Substitutions in a minibinder against an archaeal lipoate–protein ligase

The target was a lipoate–protein ligase from Archaea.

Target sequence: MRSQSVYKVPQGKLLKISVEYNKRNNVIKNIWITGDFFAYPEETIELIEKKLRNTVIDQEQLLEKIRSVITEYHIQFIGVDAEGLTKGILMCKL

Starting binder sequence: PSAAEIRRRIFEVARYLPGFRYEPDREEGEPPEPPPPEEPPSPEERERYIALLDALLDELAEQRAREAQ

This is the structural model for those sequences.
Amino acid sequence: MRSQSVYKVPQGKLLKISVEYNKRNNVIKNIWITGDFFAYPEETIELIEKKLRNTVIDQEQLLEKIRSVITEYHIQFIGVDAEGLTKGILMCKL
Amino acid sequence: PSAAEIRRRIFEVARYLPGFRYEPDREEGEPPEPPPPEEPPSPEERERYIALLDALLDELAEQRAREAQ
Repeated sequence: MRSQSVYKVPQGKLLKISVEYNKRNNVIKNIWITGDFFAYPEETIELIEKKLRNTVIDQEQLLEKIRSVITEYHIQFIGVDAEGLTKGILMCKL
Repeated sequence: PSAAEIRRRIFEVARYLPGFRYEPDREEGEPPEPPPPEEPPSPEERERYIALLDALLDELAEQRAREAQ
């Protein structure tokens, strides 16, 4: 199943997320994250996209995974945060 | 200002924050930008540039919403 959301993060930033997932178990096969934000270091979003593969589309599991990756890899964002990314992914299933 | 003009300003400011990548920038098509400054920003300048980028991202989102109507 492929789905896309366009989500405006609180404070006005735009987030576009596309997800390919298994509809039976809601597991992410592929995810593509873009939007009006900055990420440090430069390859952060590719890393997050990879790390989110095989994650269940569930608020708590997504948030925990994203926060874990942010902490482990010392990631910094301008214009988005882990909650915003999580909500953008959840909106792909609406 | 148009969304394209706001985006151009975002690129100009982002040159002061090496290592940060604007995520729609994975796509080609931007005009030439001025060279980055010769000196890295101080911690205080860095915070001001981060705040400016955050504000410009808000402006861009607002302007894109207006242009999509």

All structures and binding effects described here were computed, and none was measured.

1. The binder substitutions p.Pro18Val + p.Arg21Lys + p.Leu57Ala had a strongly negative predicted effect. In the baseline, the best design so far, loop residue Arg21 hydrogen-bonded to target Ala39 and Glu42 and formed a salt bridge with target Glu46. Binder Leu57, on helix 2, lay against target Lys13, Asp36, Phe37, Phe38 and Ile78, whereas binder Pro18 only grazed target Tyr40. The variant could not be placed reliably. Alanine may have left a cavity, although no single substitution could be blamed.

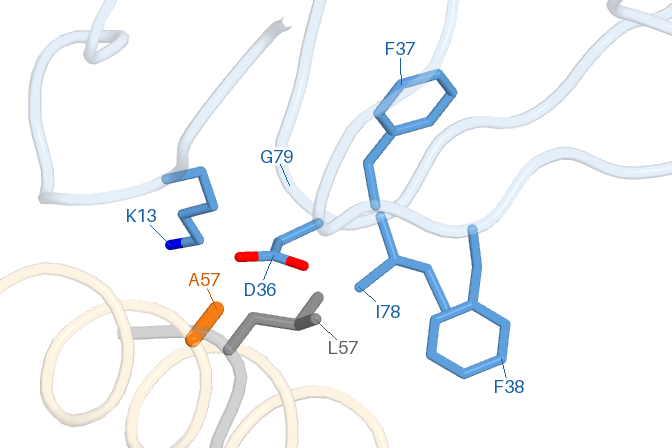
The p.Leu57Ala substitution overlaid on the baseline pose, with the old side chain gray, the new one orange and target residues, including Phe38 and Ile78, blue. In every panel, a dashed line is a polar contact in that particular model; some don't hold up in repeat predictions, and the text doesn't count them.

2. For p.Tyr22Trp, the predicted effect was neutral, and the baseline stayed. The binder's loop tyrosine hydrogen-bonded to target Asp36 and rested against Asp36 and Phe38. Tryptophan also reached target Phe37 but lost the hydrogen bond, so the gain and loss may have cancelled.

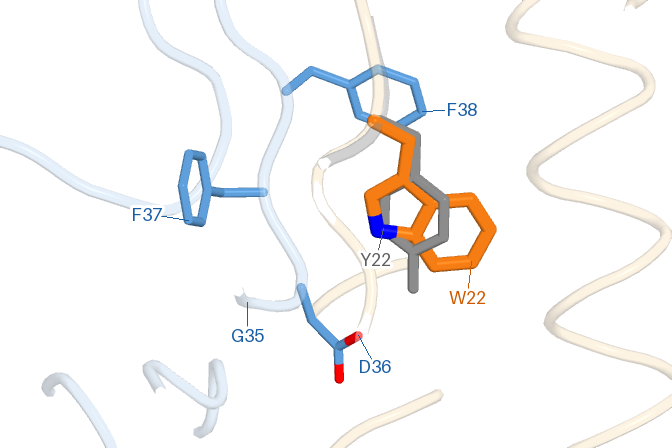
The p.Tyr22Trp substitution beside target Asp36, Phe37 and Phe38.

3. At the same position, p.Tyr22Lys had a negative predicted effect. Lysine might in principle have paired with target Asp36, but no dependable binding arrangement emerged. Together with the previous round, this suggested that an aromatic ring against target Phe38 mattered more than a complementary charge.

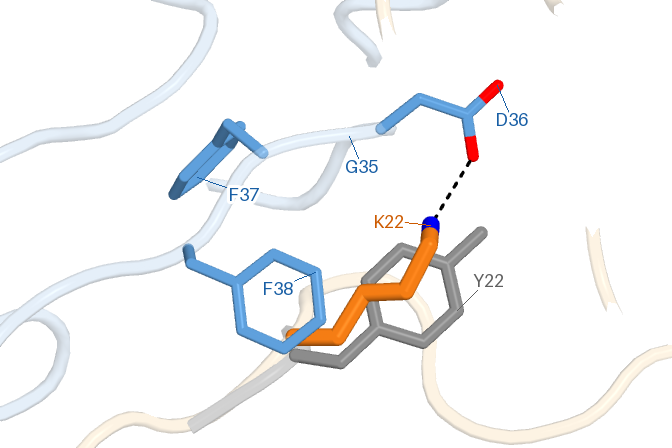
The p.Tyr22Lys substitution beside target Asp36, Phe37 and Phe38.

4. The predicted effect of p.Ile50Asn + p.Leu60Phe was strongly negative. On binder helix 2, Ile50 had touched target Ile78, and Leu60 had touched target Asp36. The variant's placement was uncertain. Polar asparagine may have spoiled a hydrophobic contact, or phenylalanine may have been too bulky, and the round did not separate these possibilities.

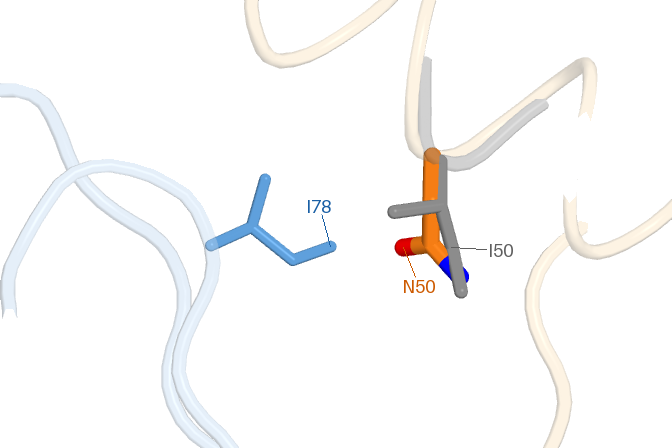
The p.Ile50Asn substitution overlaid on the baseline pose near target Ile78.

5. With p.Pro24Arg + p.Asp54Thr, the predicted effect was positive, and both entered the baseline. Binder Pro24 had only brushed target Gly35 and Asp36, whereas Arg24 made a backbone hydrogen bond with Gly35. Proline lacks an amide hydrogen and restricts the backbone, so replacing it plausibly helped the loop pair with the target strand. Binder Arg7 also gained a salt bridge to target Asp36. Meanwhile, binder Thr54 scarcely reached target Ile78, and target Lys13 lost its salt bridges to binder positions 54 and 58 and its contact with Leu57. The pair came out ahead despite those losses.

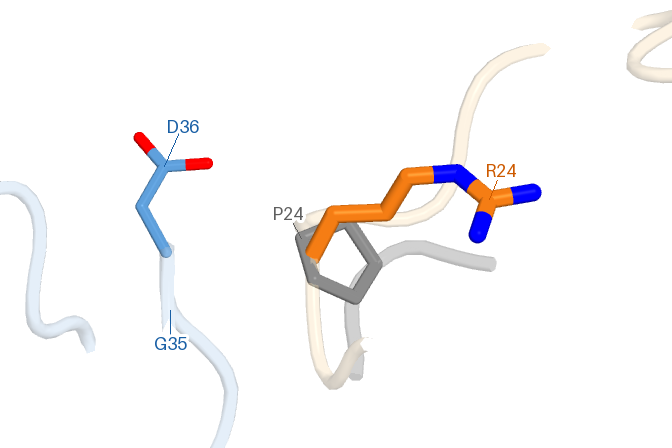
The p.Pro24Arg substitution beside target Gly35 and Asp36.

6. Combining p.Leu57Met + p.Asp58Asn + p.Leu60Phe gave a large negative predicted effect. Binder Leu57 had covered target Asp36, Phe38 and Ile78, binder Leu60 had met target Asp36, and binder Asp58 had no stable partner. No trustworthy complex was obtained. Reshaping the two contacting leucines was a plausible cause, since hydrophobic side chains can differ greatly in fit.

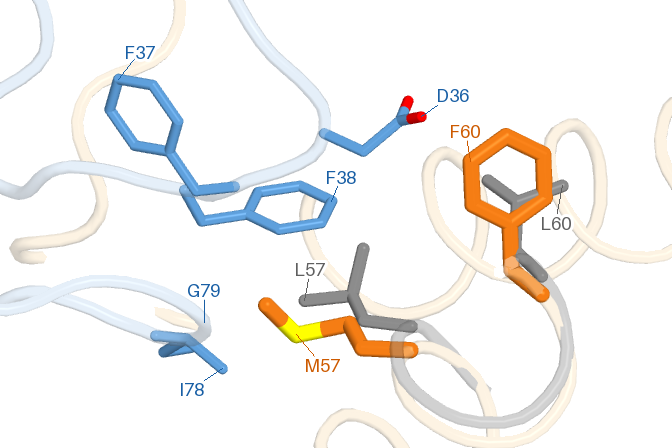
The p.Leu57Met + p.Leu60Phe substitutions overlaid on the baseline pose near target Asp36, Phe38 and Ile78.

7. Tried on the current baseline, p.Tyr22Trp had a positive predicted effect and was carried forward. This time tryptophan kept the hydrogen bond to target Asp36 and the contact with target Phe38, although it no longer nestled against Asp36, and binder Leu53 lost touch with target Ile78. The substitutions from round 5 may have positioned the loop to suit the larger ring. The same substitution thus fared differently in two backgrounds.

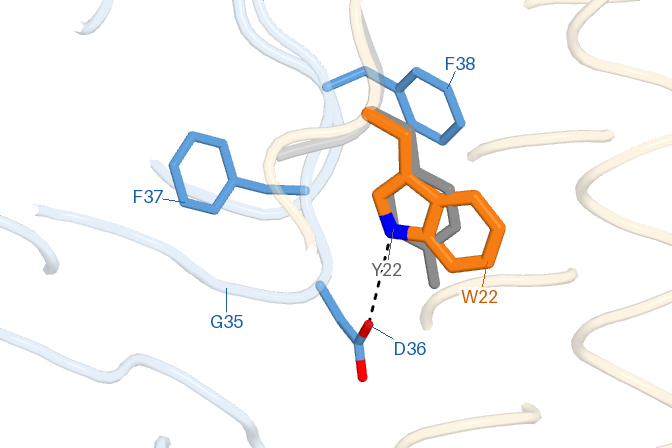
The p.Tyr22Trp substitution with target Gly35, Asp36, Phe37 and Phe38.

8. A strongly negative predicted effect followed p.Arg24Pro + p.Leu57Thr. The baseline had a backbone bond from binder Arg24 to target Gly35, and binder Leu57 sat against target Asp36, Phe38 and Ile78. The variant found no convincing position. Proline probably disrupted the backbone pairing, and the smaller, more polar threonine probably covered the hydrophobic patch poorly, but their shares were unknown.

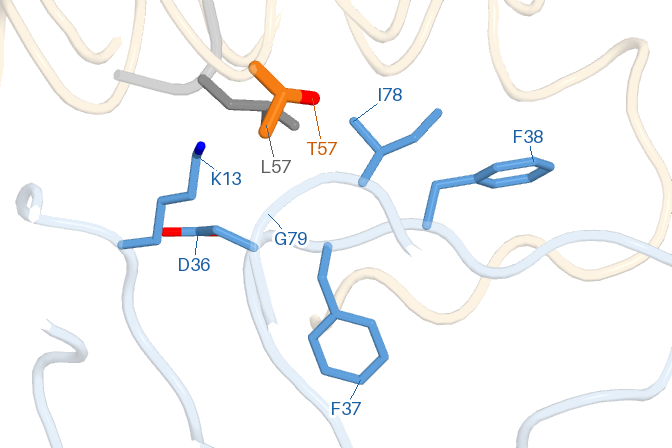
The p.Leu57Thr substitution among target Lys13, Asp36, Phe38 and Ile78.

9. For p.Gly19Lys + p.Thr54Phe, the predicted effect was strongly negative. Binder Gly19 had made a backbone hydrogen bond with target Glu42, while binder Thr54 had only skimmed target Ile78. The new contacts could not be assigned with confidence. Glycine permits backbone shapes that other residues disfavor, so lysine may have distorted the loop, although crowding by phenylalanine was also possible.

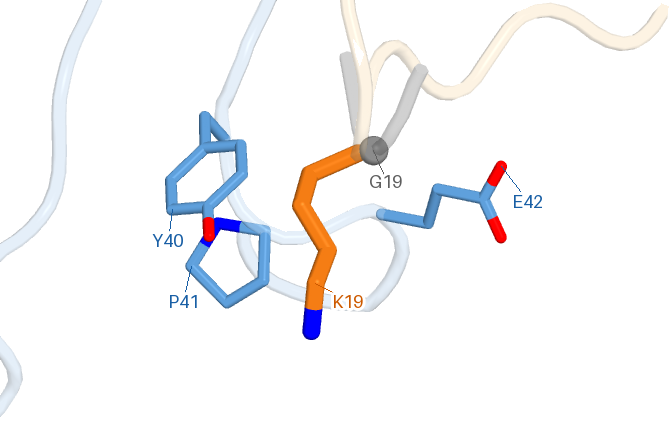
The p.Gly19Lys substitution overlaid on the baseline pose near target Tyr40, Pro41 and Glu42.

10. On its own, p.Ala61Asp produced a large negative predicted effect. Binder Ala61, on helix 2, had fitted against target Gly12 and Lys13. Aspartate formed a salt bridge with that lysine but also approached the like charge of target Asp36. Repulsion and the cost of confining a charged group probably outweighed both the bridge and the new contacts of binder Trp22 with target Phe37 and binder Leu53 with target Ile78.

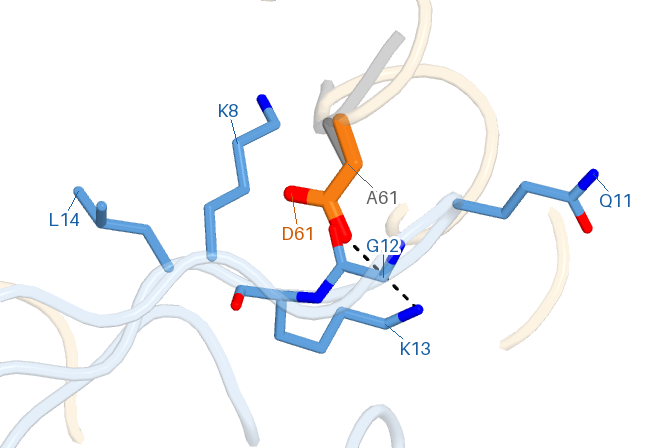
The p.Ala61Asp substitution near target Gln11, Gly12 and Lys13.

11. The pair p.Glu23Arg + p.Glu62Arg had a negative predicted effect. Binder Glu23 had lain near the like charge of target Glu46. Arginine kept the backbone bonds to target Gly35 and Phe37 and the contacts with Phe37 and Ile45, adding salt bridges to target Glu46 and Glu49 and a hydrogen bond to the Ile33 backbone. However, binder Arg24 lost its bond to target Gly35, and binder position 62 lost a faint contact with target Gln11. Poorer backbone pairing may have cost more than the salt bridges supplied.

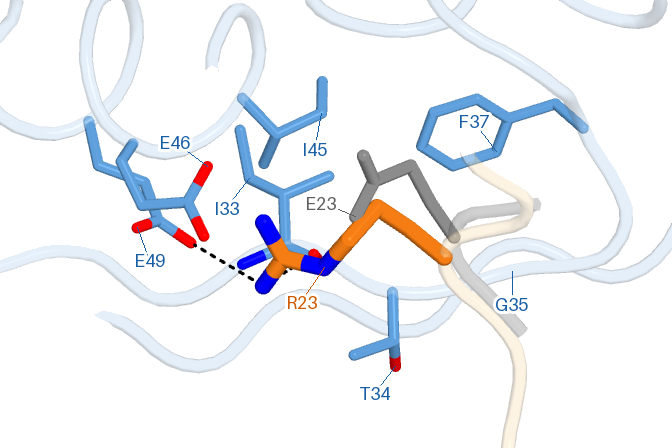
The p.Glu23Arg substitution among target Ile33, Phe37, Ile45, Glu46 and Glu49.

12. Together, p.Phe20Ile + p.Arg21Ala + p.Glu23Asp had a strongly negative predicted effect. Binder Phe20 had contacted target Phe38, Tyr40, Gln76 and Ile78, binder Arg21 had bridged to target Glu46, and binder Glu23 had lain along target Phe37 and Ile45. No reliable complex was predicted. Shrinking all three side chains probably stripped too much contact from the loop.

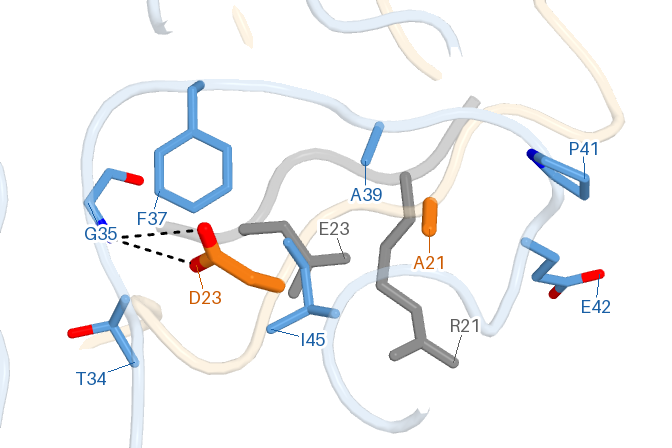
The p.Arg21Ala + p.Glu23Asp substitutions near target Phe37, Ala39, Glu42 and Ile45.

13. The predicted effect of p.Phe20Met + p.Arg46His + p.Ala61Thr was strongly negative. Binder Met20 still touched target Phe38, Tyr40 and Ile78, but exchanged Gln76 for Ala39. Binder His46 lost arginine's marginal contact with target Gln76, and binder Thr61 kept target Lys13 but not Gly12. These modest shifts did not fully explain so large a decline, though losing the ring at position 20 or adding bulk at 61 could have contributed.

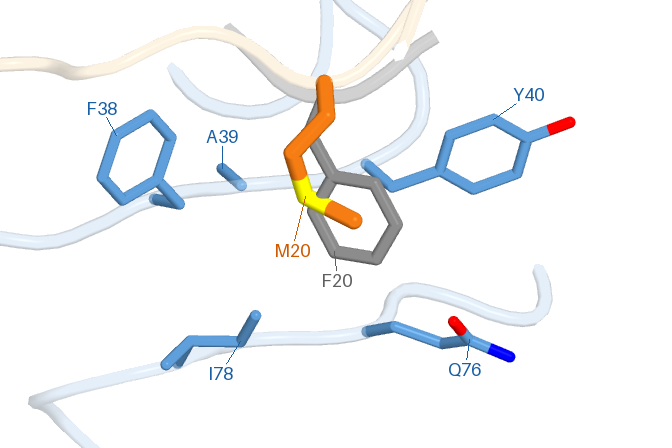
The p.Phe20Met substitution among target Phe38, Tyr40, Gln76 and Ile78.

14. With p.Gln63Glu, the predicted effect was essentially neutral, so the baseline was retained. Neither side chain at this helix 2 position made a lasting target contact, which fitted the result. Binder Glu23 no longer sat close to target Glu46, but no clear benefit followed.

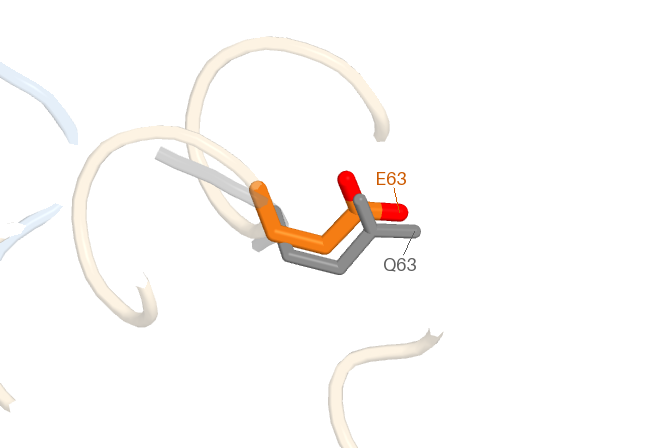
The p.Gln63Glu substitution, with no target residue near enough to be drawn.

15. The set p.Glu23Gln + p.Glu44Ala + p.Thr54Asp had a positive predicted effect and joined the baseline. Binder Gln23 preserved the backbone bonds to target Gly35 and Phe37 and the contacts with Phe37 and Ile45, without placing a negative charge near target Glu46. Binder Asp54 restored the salt bridge to target Lys13 and met target Ile78 more fully than threonine had. Binder Leu53 and Leu57 regained target Ile78 and Lys13, respectively, while binder position 44 stayed out of contact. Better charge matching and closer helix packing were plausible causes, but no substitution was tested alone.

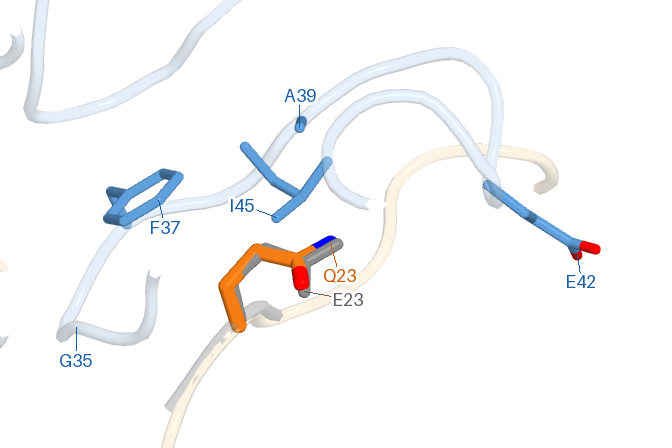
The p.Glu23Gln substitution near target Gly35, Phe37 and Ile45.

16. For p.Arg26Pro + p.Glu47Ala + p.Ala65Glu, the predicted effect was strongly negative. None of these binder positions consistently touched the target before or after, so their direct contacts offered no explanation. Binder Glu28 did come near the like charge of target Asp36, perhaps because proline redirected the loop.

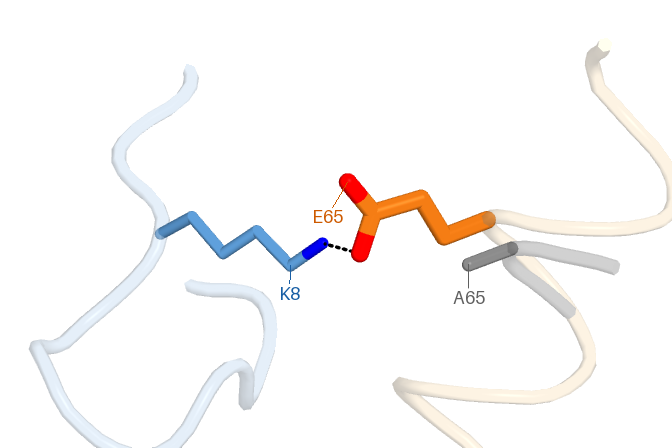
The p.Ala65Glu substitution near target Lys8.

17. The substitution p.Ile10Phe had a large negative predicted effect. Binder Ile10, on helix 1, had rested against target Phe38, and the variant could not be positioned with confidence. The larger, rigid ring probably did not fit among the binder side chains already gathered around that target residue.

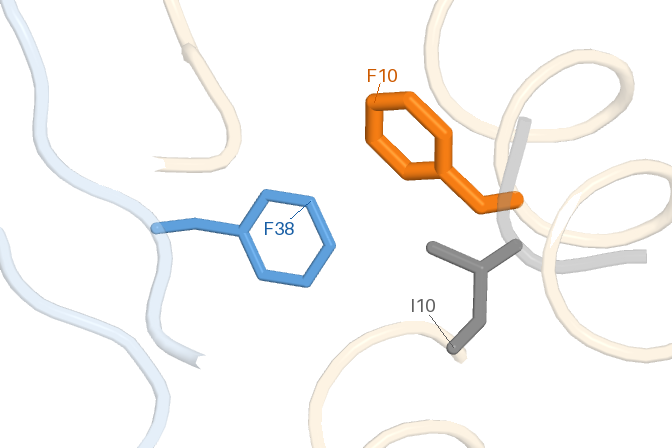
The p.Ile10Phe substitution beside target Phe38.

The best design overall came from round 15 and carried p.Tyr22Trp + p.Glu23Gln + p.Pro24Arg + p.Glu44Ala, with position 54 back at its original aspartate. Relative to the start, the predicted effect was strongly positive, and the interface was modelled with confidence.

Final binder sequence: PSAAEIRRRIFEVARYLPGFRWQRDREEGEPPEPPPPEEPPSPAERERYIALLDALLDELAEQRAREAQ

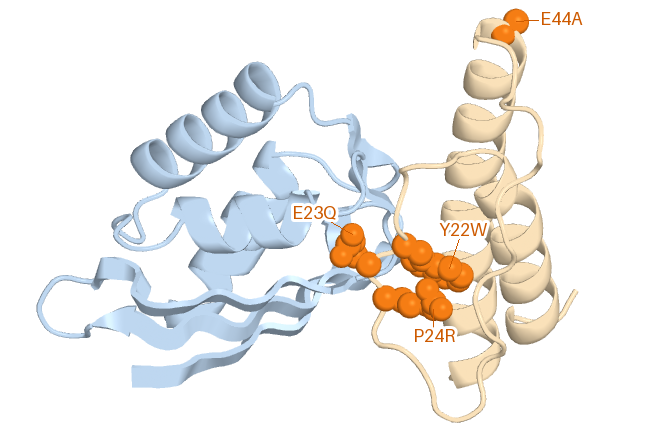
The whole final complex, with the target pale blue, the binder pale orange and side chains that differ from the start shown as orange spheres.

The predictions favored a binder loop whose backbone paired with target Gly35, Phe37, Ala39 and Glu42. That loop did best with glycine at 19, aromatic rings at 20 and 22 against target Phe38, arginine at 21 facing target Glu46, neutral glutamine at 23, and arginine rather than proline at 24. Its Asp25 also formed a salt bridge with target Lys16.

On the helices, the predictions favored aliphatic side chains, binder Ile10, Ala14, Ile50, Leu53 and Leu57, over the patch formed by target Phe38 and Ile78. Around this patch, binder Asp54 and Asp58 paired with target Lys13, binder Arg64 paired with target Asp36, and the small binder Ala61 fitted against target Gly12.

Single substitutions argued against phenylalanine at binder position 10, lysine at 22 and aspartate at 61. Combined substitutions argued, less directly, against replacing binder Gly19, Phe20, Arg21, Ile50 or Leu57, or enlarging Leu60. Added salt bridges did not improve predicted binding when they came with a nearby like charge or a lost backbone hydrogen bond.